Student: Which surface of the target, ribosomal silencing factor RsfS from Caldisericota, does this antibody Fv cover?

Tutor: A patch of strands with neighbouring loops and helices, mixing aromatic, aliphatic and charged side chains. The structures and binding changes we discuss are all computed, with none measured.

Student: The target sequence is: MLKGRELASFIAKIIKDKKGRDIQIVNIRNIAVFTDYFVVSTVEVAEHGEAVMEEIWKKLKFENNLIPFVEQDKTSDWIVLDYGDVMVHIMTEEKREFYRIEELWSNEDKSAAK

The starting design, our first template, is: VH: QVQLQESGPGLVKPSETLSLTCTVSGGDINDIYPLRGWIRQPPGKGLEWIGSIFLEIIKYYNPSLKSRVTISVDTSKNQFSLKMNSMTAADTAVYYCARSPAVEPGQIDAQDFNGFDYWGQGTLVTVSS VL: QSALTQPPSVSGAPGQRVAISCTGSSANIGSGNYVHWYQQLPRTAPKLLIYGNYNQPSGVPDRFSGSQSGTSASLVITGLQPEDEADYFCQSLDTGLKALVFGTGTKVTVL

The predicted pose of the binder on its target:
């Protein structure tokens, strides 16, 4: 069963193939309650984000039998796919720069996250 | 000074849906507040966490309530809301909204992540036919 | 929800030291998750008293201190004052439930 770091890496590849940018896997396993890994990516516009989300959803459902819980803001500038131990963040440049979610954590926590 | 205020009905009929809104006044809209939450306290009893929103989009809930609770945020109005379906007499309680302190980028520490330093005054919700 | 267990009540005379235990498990305090403490005066909202096991927010008197060891935490009030008569709750994260959990609460009575 695809999970954890292997799941995060699989998703990162899908995002890259759909032209997502600045893709990072962040290990927050011992920091946050809600997940173990973030997969963070930047898209050009909301419609690009929707396309990336659709491709992830299809591949994980039909190839891996995994279905996420999806959250998104009103404009789809930030889409979250929650697979349990991996949360995927698909963000426009503006949202990515405001929250800097890969940089919020203390340096000790990030360095431990290999 | 930052203030949180709950608003919504004080009386709800059994099986109906509770809707509460927390309005935040004061503070800096450009600051990042990791956690917004809802907590309740039945009369004469302890505190029960209902659910929270992390960074305005990641939602997580008390497992015992998850099937009937929705929390949402409207950042443009500086508000966040609780919706709880299928109310029963056991849901009679004071409902509080609460928020974490602001953080700087790169400065989220686990000790800041899960604490609430600002609370609303609470609103009593009675479930009665 | 998995409880953090506290004694229902403790009491002391003015000037005395009282301690409130918060007993958790390996799923919460024992996982290294921080403990926060709240003071609730009668008919008021809780107020953050201690965060991250032992840190005081601005405005909290020095007589309040917190500590953590193993699967338990403790709040100590030295030099007990009449205004300290309140309910006190610990709070932590339970990693197994993916939930915030509050302690059962302790009423402090000043004699």
């Amino acid at each position: 069963m695809l999970k954890g770091r292997e799941l995060a890496s699989f998703i990162a590849k899908i995002i890259k193939d759909k032209k997502g940018r600045d893709i990072q896997i962040v290990n927050i396993r011992n920091i946050a309650v809600f997940t173990d890994y973030f997969v963070v990516s930047t898209v050009e516009v909301a419609e690009h984000g929707e396309a990336v989300m659709e491709e992830i959803w299809k591949k994980l459902k039909f190839e891996n039998n995994l279905i996420p819980f999806v959250e998104q803001d009103k404009t789809s500038d930030w889409i979250v796919l929650d697979y349990g131990d991996v949360m995927v963040h698909i963000m426009t440049e503006e949202k990515r720069e405001f929250y800097r979610i890969e940089e919020l954590w203390s340096n000790e926590d990030k360095s431990a996250a290999k | 000074q930052v203030q949180l205020q709950e608003s919504g009905p004080g009386l709800v009929k059994p099986s109906e849906t509770l809707s509460l809104t927390c309005t935040v006044s004061g503070g800096d809209i450009n600051d990042i507040y990791p956690l917004r939450g809802w907590i309740r306290q039945p009369p004469g009893k302890g505190l029960e966490w209902i659910g929270s929103i992390f960074l305005e989009i990641i939602k997580y809930y008390n497992p015992s309530l998850k099937s009937r609770v929705t929390i949402s945020v409207d950042t443009s109005k500086n508000q966040f809301s609780l919706k709880m379906n299928s109310m029963t007499a056991a849901d009679t309680a004071v409902y509080y909204c609460a928020r974490s302190p602001a953080v700087e980028p790169g400065q989220i520490d686990a000790q800041d992540f899960n604490g609430f330093d600002y609370w609303g005054q609470g609103t009593l919700v009675t479930v009665s036919s | 929800q998995s409880a953090l267990t506290q004694p229902p009540s403790v009491s002391g005379a003015p000037g005395q030291r009282v301690a409130i235990s918060c007993t958790g498990s390996s799923a919460n305090i024992g996982s290294g998750n921080y403990v926060h403490w709240y003071q609730q005066l009668p008919r008021t909202a809780p107020k953050l008293l201690i965060y991250g096991n032992y840190n005081q927010p601005s405005g909290v008197p020095d007589r309040f201190s917190g500590s953590q060891s193993g699967t338990s935490a403790s709040l100590v009030i030295t030099g007990l004052q009449p205004e300290d008569e309140a309910d006190y709750f610990c709070q932590s994260l339970d990693t197994g439930l993916k939930a915030l959990v509050f302690g059962t609460g302790t009423k402090v009575t000043v004699l």

Tutor: Numbering runs sequentially along each chain. H: marks the antibody's heavy chain, L: its light chain, and unprefixed residues are the target's.

Student: What does H:Gln107Trp do in CDR-H3?

Tutor: The modelled interaction gets much weaker. The glutamine has no stable target contact, and with tryptophan the pose is too uncertain to explain why.

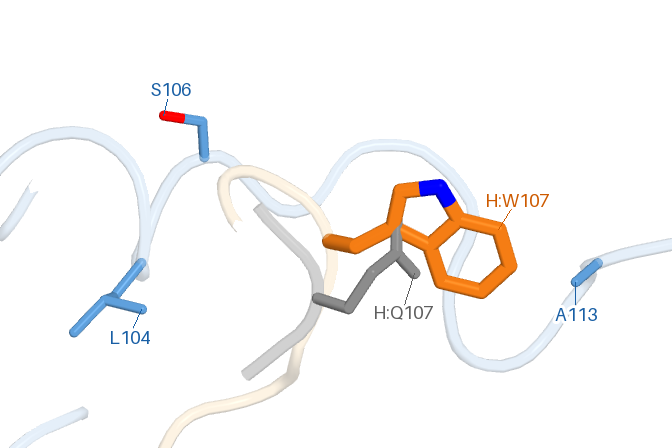
H:Gln107Trp near Leu104 and Ser106, with the old side chain gray, the new one orange and target residues blue. Throughout, dashed lines are the polar contacts of just the one model drawn; the text follows the consensus of the predictions, so the two can differ.

Student: And H:Leu55Gly, in CDR-H2?

Tutor: The modelled interface deteriorates sharply. Leucine rests against Trp78 and Tyr99, whereas glycine holds neither and the pose moves. Losing that hydrophobic filling is the likely cost.

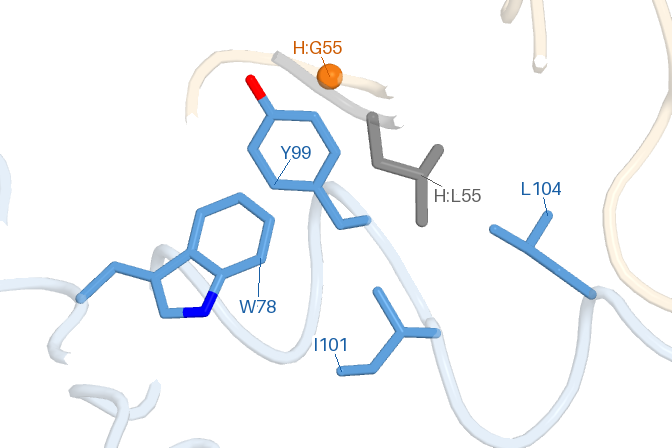
H:Leu55Gly with Trp78, Tyr99, Ile101 and Leu104.

Student: How does H:Gly106Pro fare in CDR-H3?

Tutor: It weakens the modelled interaction. Glycine grazes Glu103; proline grazes Lys110 instead, with the binder repositioned. Its ring may restrict a backbone that needs freedom.

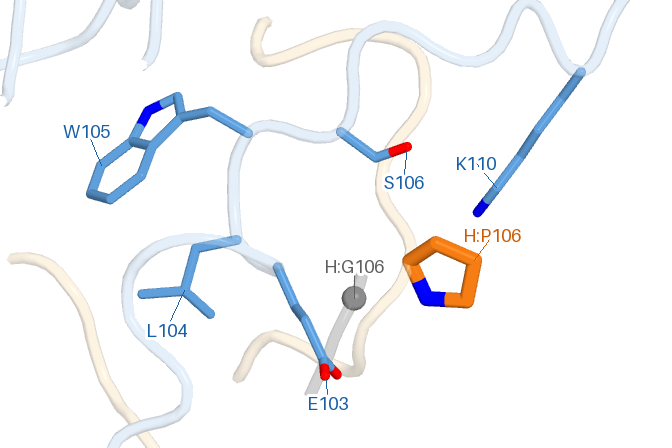
H:Gly106Pro with Glu103, Leu104 and Lys110.

Student: What about H:Ile108Asp, in the same loop?

Tutor: The modelled interface deteriorates. Isoleucine lies against Leu104, while aspartate only brushes Trp105 in a shifted pose. A small charged group is probably a poor partner for leucine.

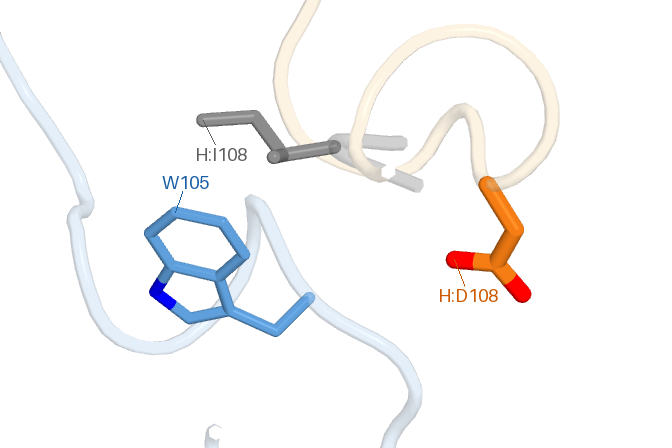
H:Ile108Asp near Trp105, with the old binder laid onto the new pose.

Student: And H:Ile108Tyr?

Tutor: The modelled interaction is essentially unchanged, so the template stays. Although the pose moves, tyrosine still meets Leu104, suggesting that nonpolar surface matters more here than exact shape.

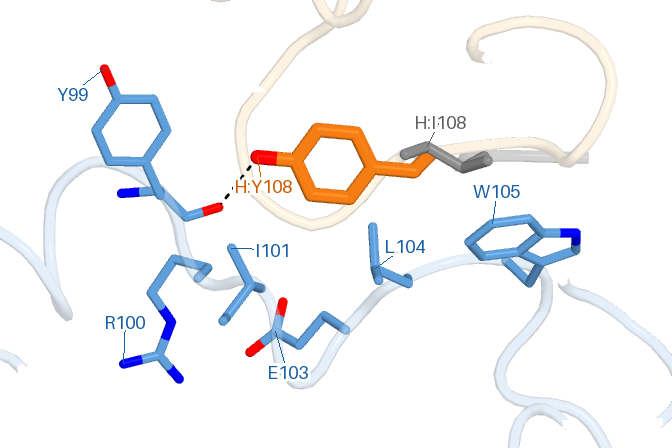
H:Ile108Tyr with Leu104, Trp105 and nearby residues.

Student: Suppose a candidate combines H:Leu55Tyr and H:Ile57Leu in CDR-H2?

Tutor: Together they weaken the modelled interaction. H:Tyr55 keeps Trp78 and Tyr99 and adds Ile101 and Leu104. H:Leu57 keeps Gln72, Trp78 and Val80 but loses Glu71. Touching more residues need not mean fitting better, though neither edit can be blamed alone.

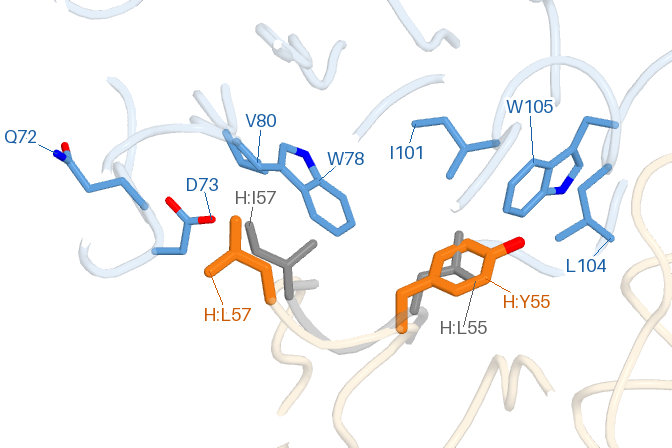
H:Leu55Tyr and H:Ile57Leu with Gln72, Trp78, Val80, Ile101 and Leu104.

Student: What follows from H:Lys59Glu, also in CDR-H2?

Tutor: The modelled interface deteriorates. Lysine lies along Glu71 and forms a salt bridge with it. Glutamate puts two negative charges together, which presumably repel.

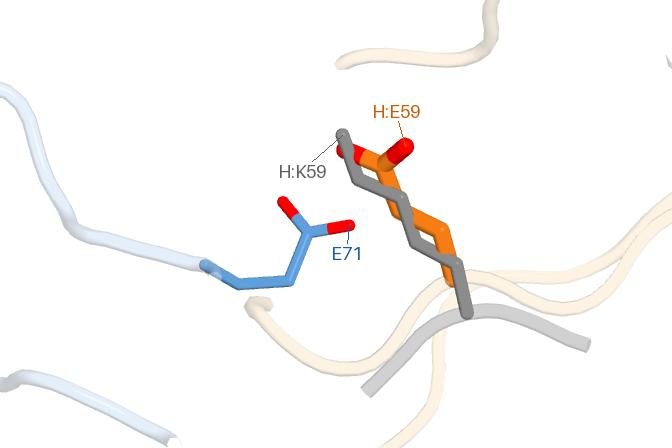
H:Lys59Glu beside Glu71.

Student: How about H:Gly106Asp?

Tutor: The modelled interaction becomes far weaker. Glycine's faint contact with Glu103 goes, and nothing steady replaces it. Taken with proline, this suggests the position needs glycine's smallness or flexibility.

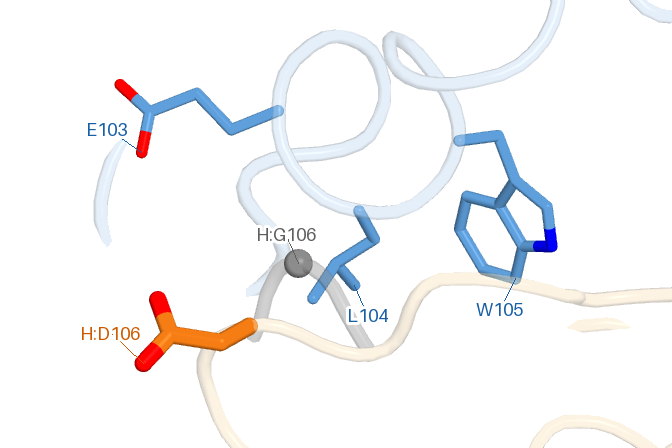
H:Gly106Asp with Glu103, Leu104 and Trp105.

Student: What does L:Lys98Arg do in CDR-L3?

Tutor: The modelled interaction gets stronger, and this candidate becomes the template. Lysine skims Val33 and Phe34; arginine skims Phe34, Gly84 and Asp85. Its broad positive group may suit acidic Asp85, but such light contacts leave that tentative.

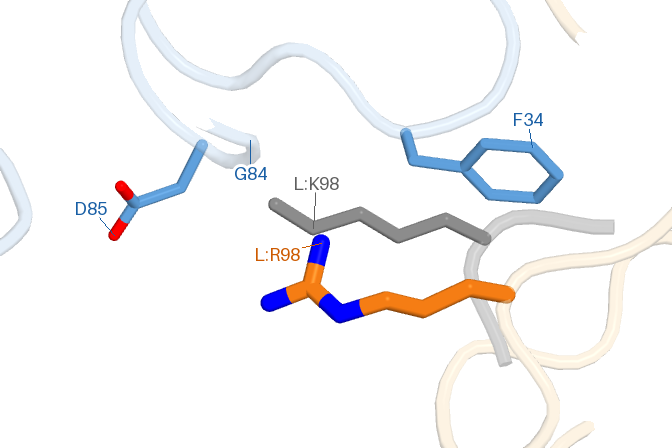
L:Lys98Arg with Phe34, Gly84 and Asp85, the old binder laid onto the new pose.

Student: And the same swap in CDR-H2, H:Lys59Arg?

Tutor: Here the modelled interface deteriorates badly. Arginine retains the salt bridge to Glu71 but loses lysine's packing against it. The pose shifts, parting H:Phe54 from Leu104 and H:Ile58 from Phe38. Apparently shape matters alongside charge.

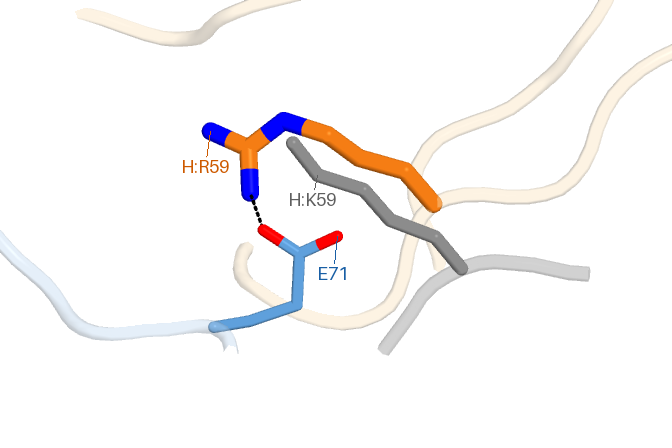
H:Lys59Arg beside Glu71.

Student: What happens with its neighbour, H:Tyr60Phe?

Tutor: The modelled interface improves, and the edit joins the template. Tyrosine contacts Val33 and Phe34, phenylalanine just Phe34. Shedding the hydroxyl may suit these greasy surroundings, though no added contact explains the gain.

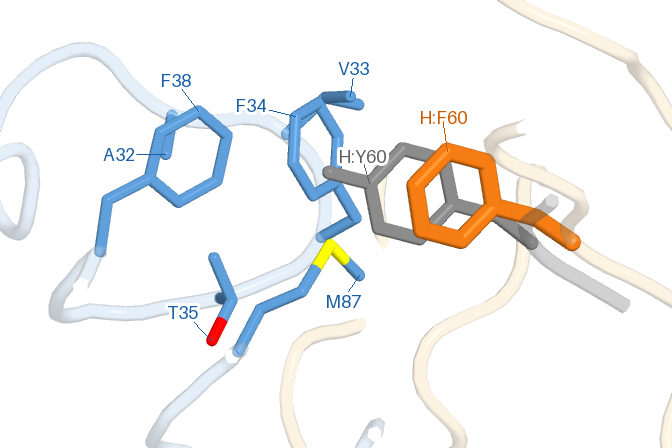
H:Tyr60Phe with Val33, Phe34, Phe38 and Met87.

Student: What of H:Gly115Ser in CDR-H3 together with L:Ser31Ala in CDR-L1?

Tutor: That pair gives a weaker modelled interaction. Neither position holds the target before or after. Elsewhere, H:Tyr33 loses Leu104, H:Lys66 loses Phe69, and H:Ile58 trades His89 for Val80. The effect looks indirect and cannot be assigned to either edit.

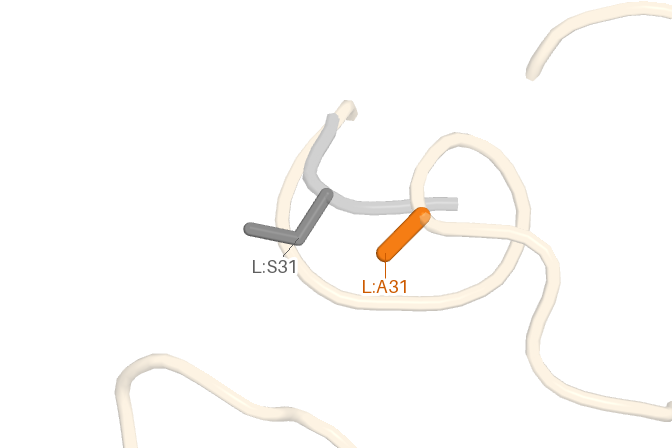
L:Ser31Ala, with no target residue close enough to draw.

Student: And H:Asp31Glu, in CDR-H1?

Tutor: The modelled interaction weakens greatly. Aspartate has no lasting contact, and glutamate just brushes Phe98. Again H:Tyr33 loses Leu104 and H:Lys66 loses Phe69, but the contacts hardly explain so large a drop.

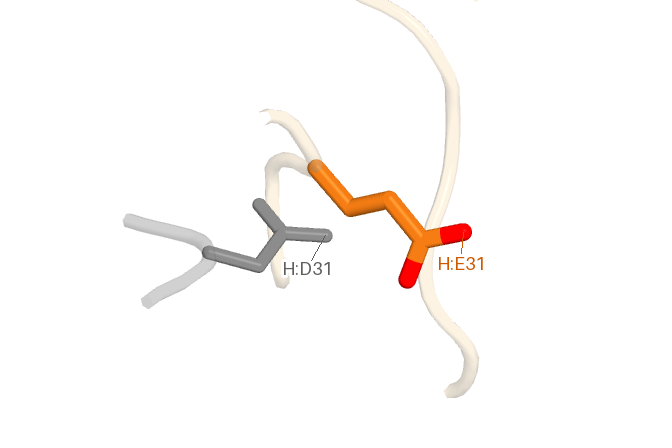
H:Asp31Glu, with the old binder laid onto the new pose and no target residue close enough to draw.

Student: How does H:Ile57Met do alongside H:Asp109Thr in CDR-H3?

Tutor: The modelled interface improves, and both edits enter the template. Methionine keeps Glu71, Gln72 and Trp78 but releases Val80. Threonine, like aspartate, lightly touches Ile31 and Ser106, and also approaches Glu108. As the pose shifts, H:Trp49 gains Phe34 and H:Glu56 gains Trp78, while some other packing goes. Methionine's flexibility or the removal of a negative charge near Glu108 could help; the credit cannot be divided.

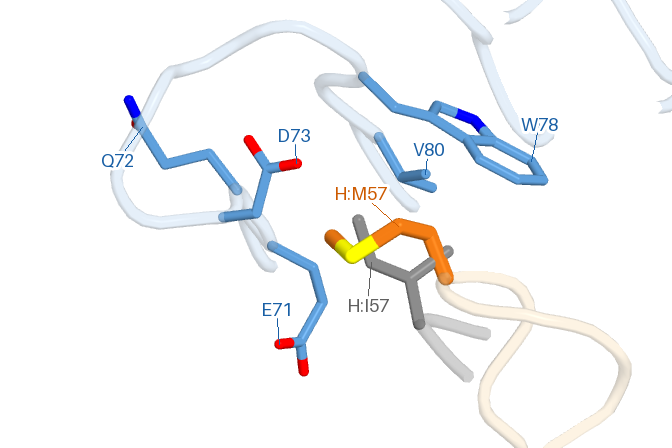
H:Ile57Met with Glu71, Gln72, Trp78 and Val80.

Student: What about H:Glu56Thr, in CDR-H2?

Tutor: The modelled interaction gets much weaker. Glutamate forms a salt bridge with Lys95, hydrogen-bonds to Tyr99 and lies against Trp78 and Tyr99. Threonine merely grazes those rings, and the pose moves. The lost bonds seem to outweigh any relief from removing a negative charge near Asp73.

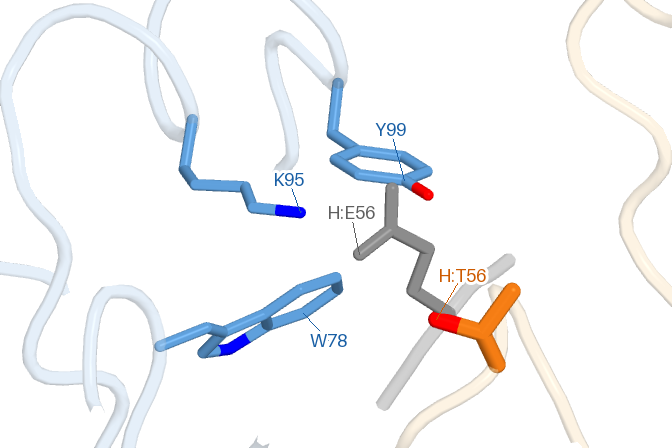
H:Glu56Thr with Trp78, Lys95 and Tyr99.

Student: And H:Met57Thr?

Tutor: The modelled interface deteriorates. Threonine keeps Glu71 and Trp78 but exchanges Gln72 for Val80. Elsewhere, H:Phe60 loses Met87 and H:Lys66 loses its salt bridge to Asp82. A short, polar side chain may fill this spot less well.

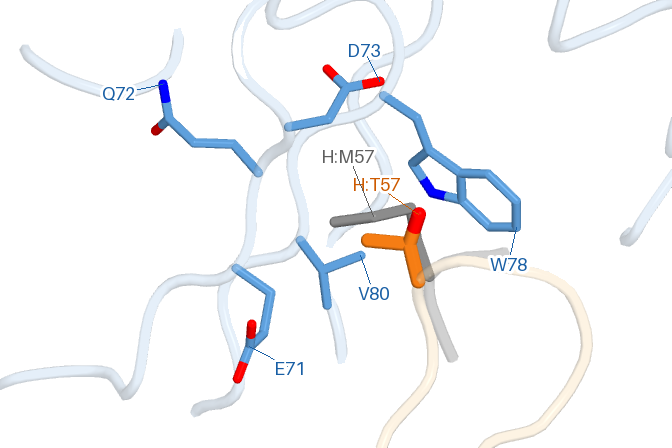
H:Met57Thr with Glu71, Gln72, Trp78 and Val80.

Student: Which design comes out best overall?

Tutor: The one carrying L:Lys98Arg, H:Tyr60Phe, H:Ile57Met and H:Asp109Thr. Its modelled interaction is far stronger than the starting design's, and its predicted interface is confident.

Its sequence is: VH: QVQLQESGPGLVKPSETLSLTCTVSGGDINDIYPLRGWIRQPPGKGLEWIGSIFLEMIKFYNPSLKSRVTISVDTSKNQFSLKMNSMTAADTAVYYCARSPAVEPGQITAQDFNGFDYWGQGTLVTVSS VL: QSALTQPPSVSGAPGQRVAISCTGSSANIGSGNYVHWYQQLPRTAPKLLIYGNYNQPSGVPDRFSGSQSGTSASLVITGLQPEDEADYFCQSLDTGLRALVFGTGTKVTVL

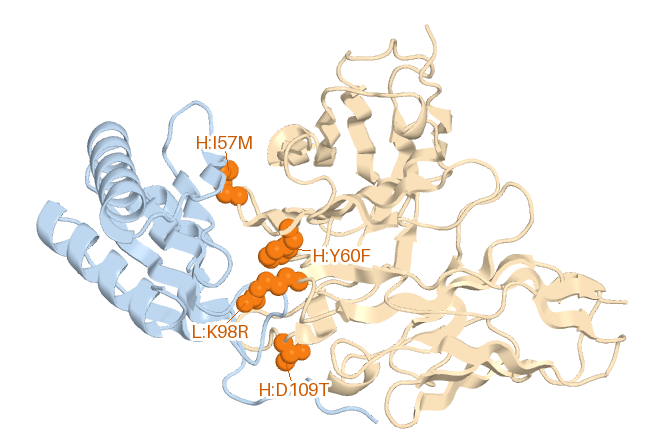
The whole final complex, with the target pale blue, the binder pale orange and side chains that differ from the start as orange spheres.

Student: So what does this target want from a binder?

Tutor: The predictions favor a largely hydrophobic CDR-H2 with well-placed charges. H:Leu55 sits against Trp78 and Tyr99, H:Met57 against Gln72 and Trp78, H:Ile58 against Phe38, Trp78 and His89, and H:Phe60 against Phe34 and Met87. H:Glu56 pairs with Lys95, and H:Lys59 with Glu71. In the final model, L:Arg98 also forms salt bridges with Asp36 and Asp85.

In CDR-H3, they favor glycine at H:106 and a sizeable hydrophobic side chain at H:108, facing Leu104. The final model has backbone hydrogen bonds from H:Gly106 through H:Ile108 to the target's Glu103 to Ser106 stretch, which may explain that loop's sensitivity.

They disfavor glycine at H:55, threonine at H:56 or H:57, glutamate or arginine at H:59, proline or aspartate at H:106, and aspartate at H:108. Even positions with no steady contact, such as H:Asp31, call for caution.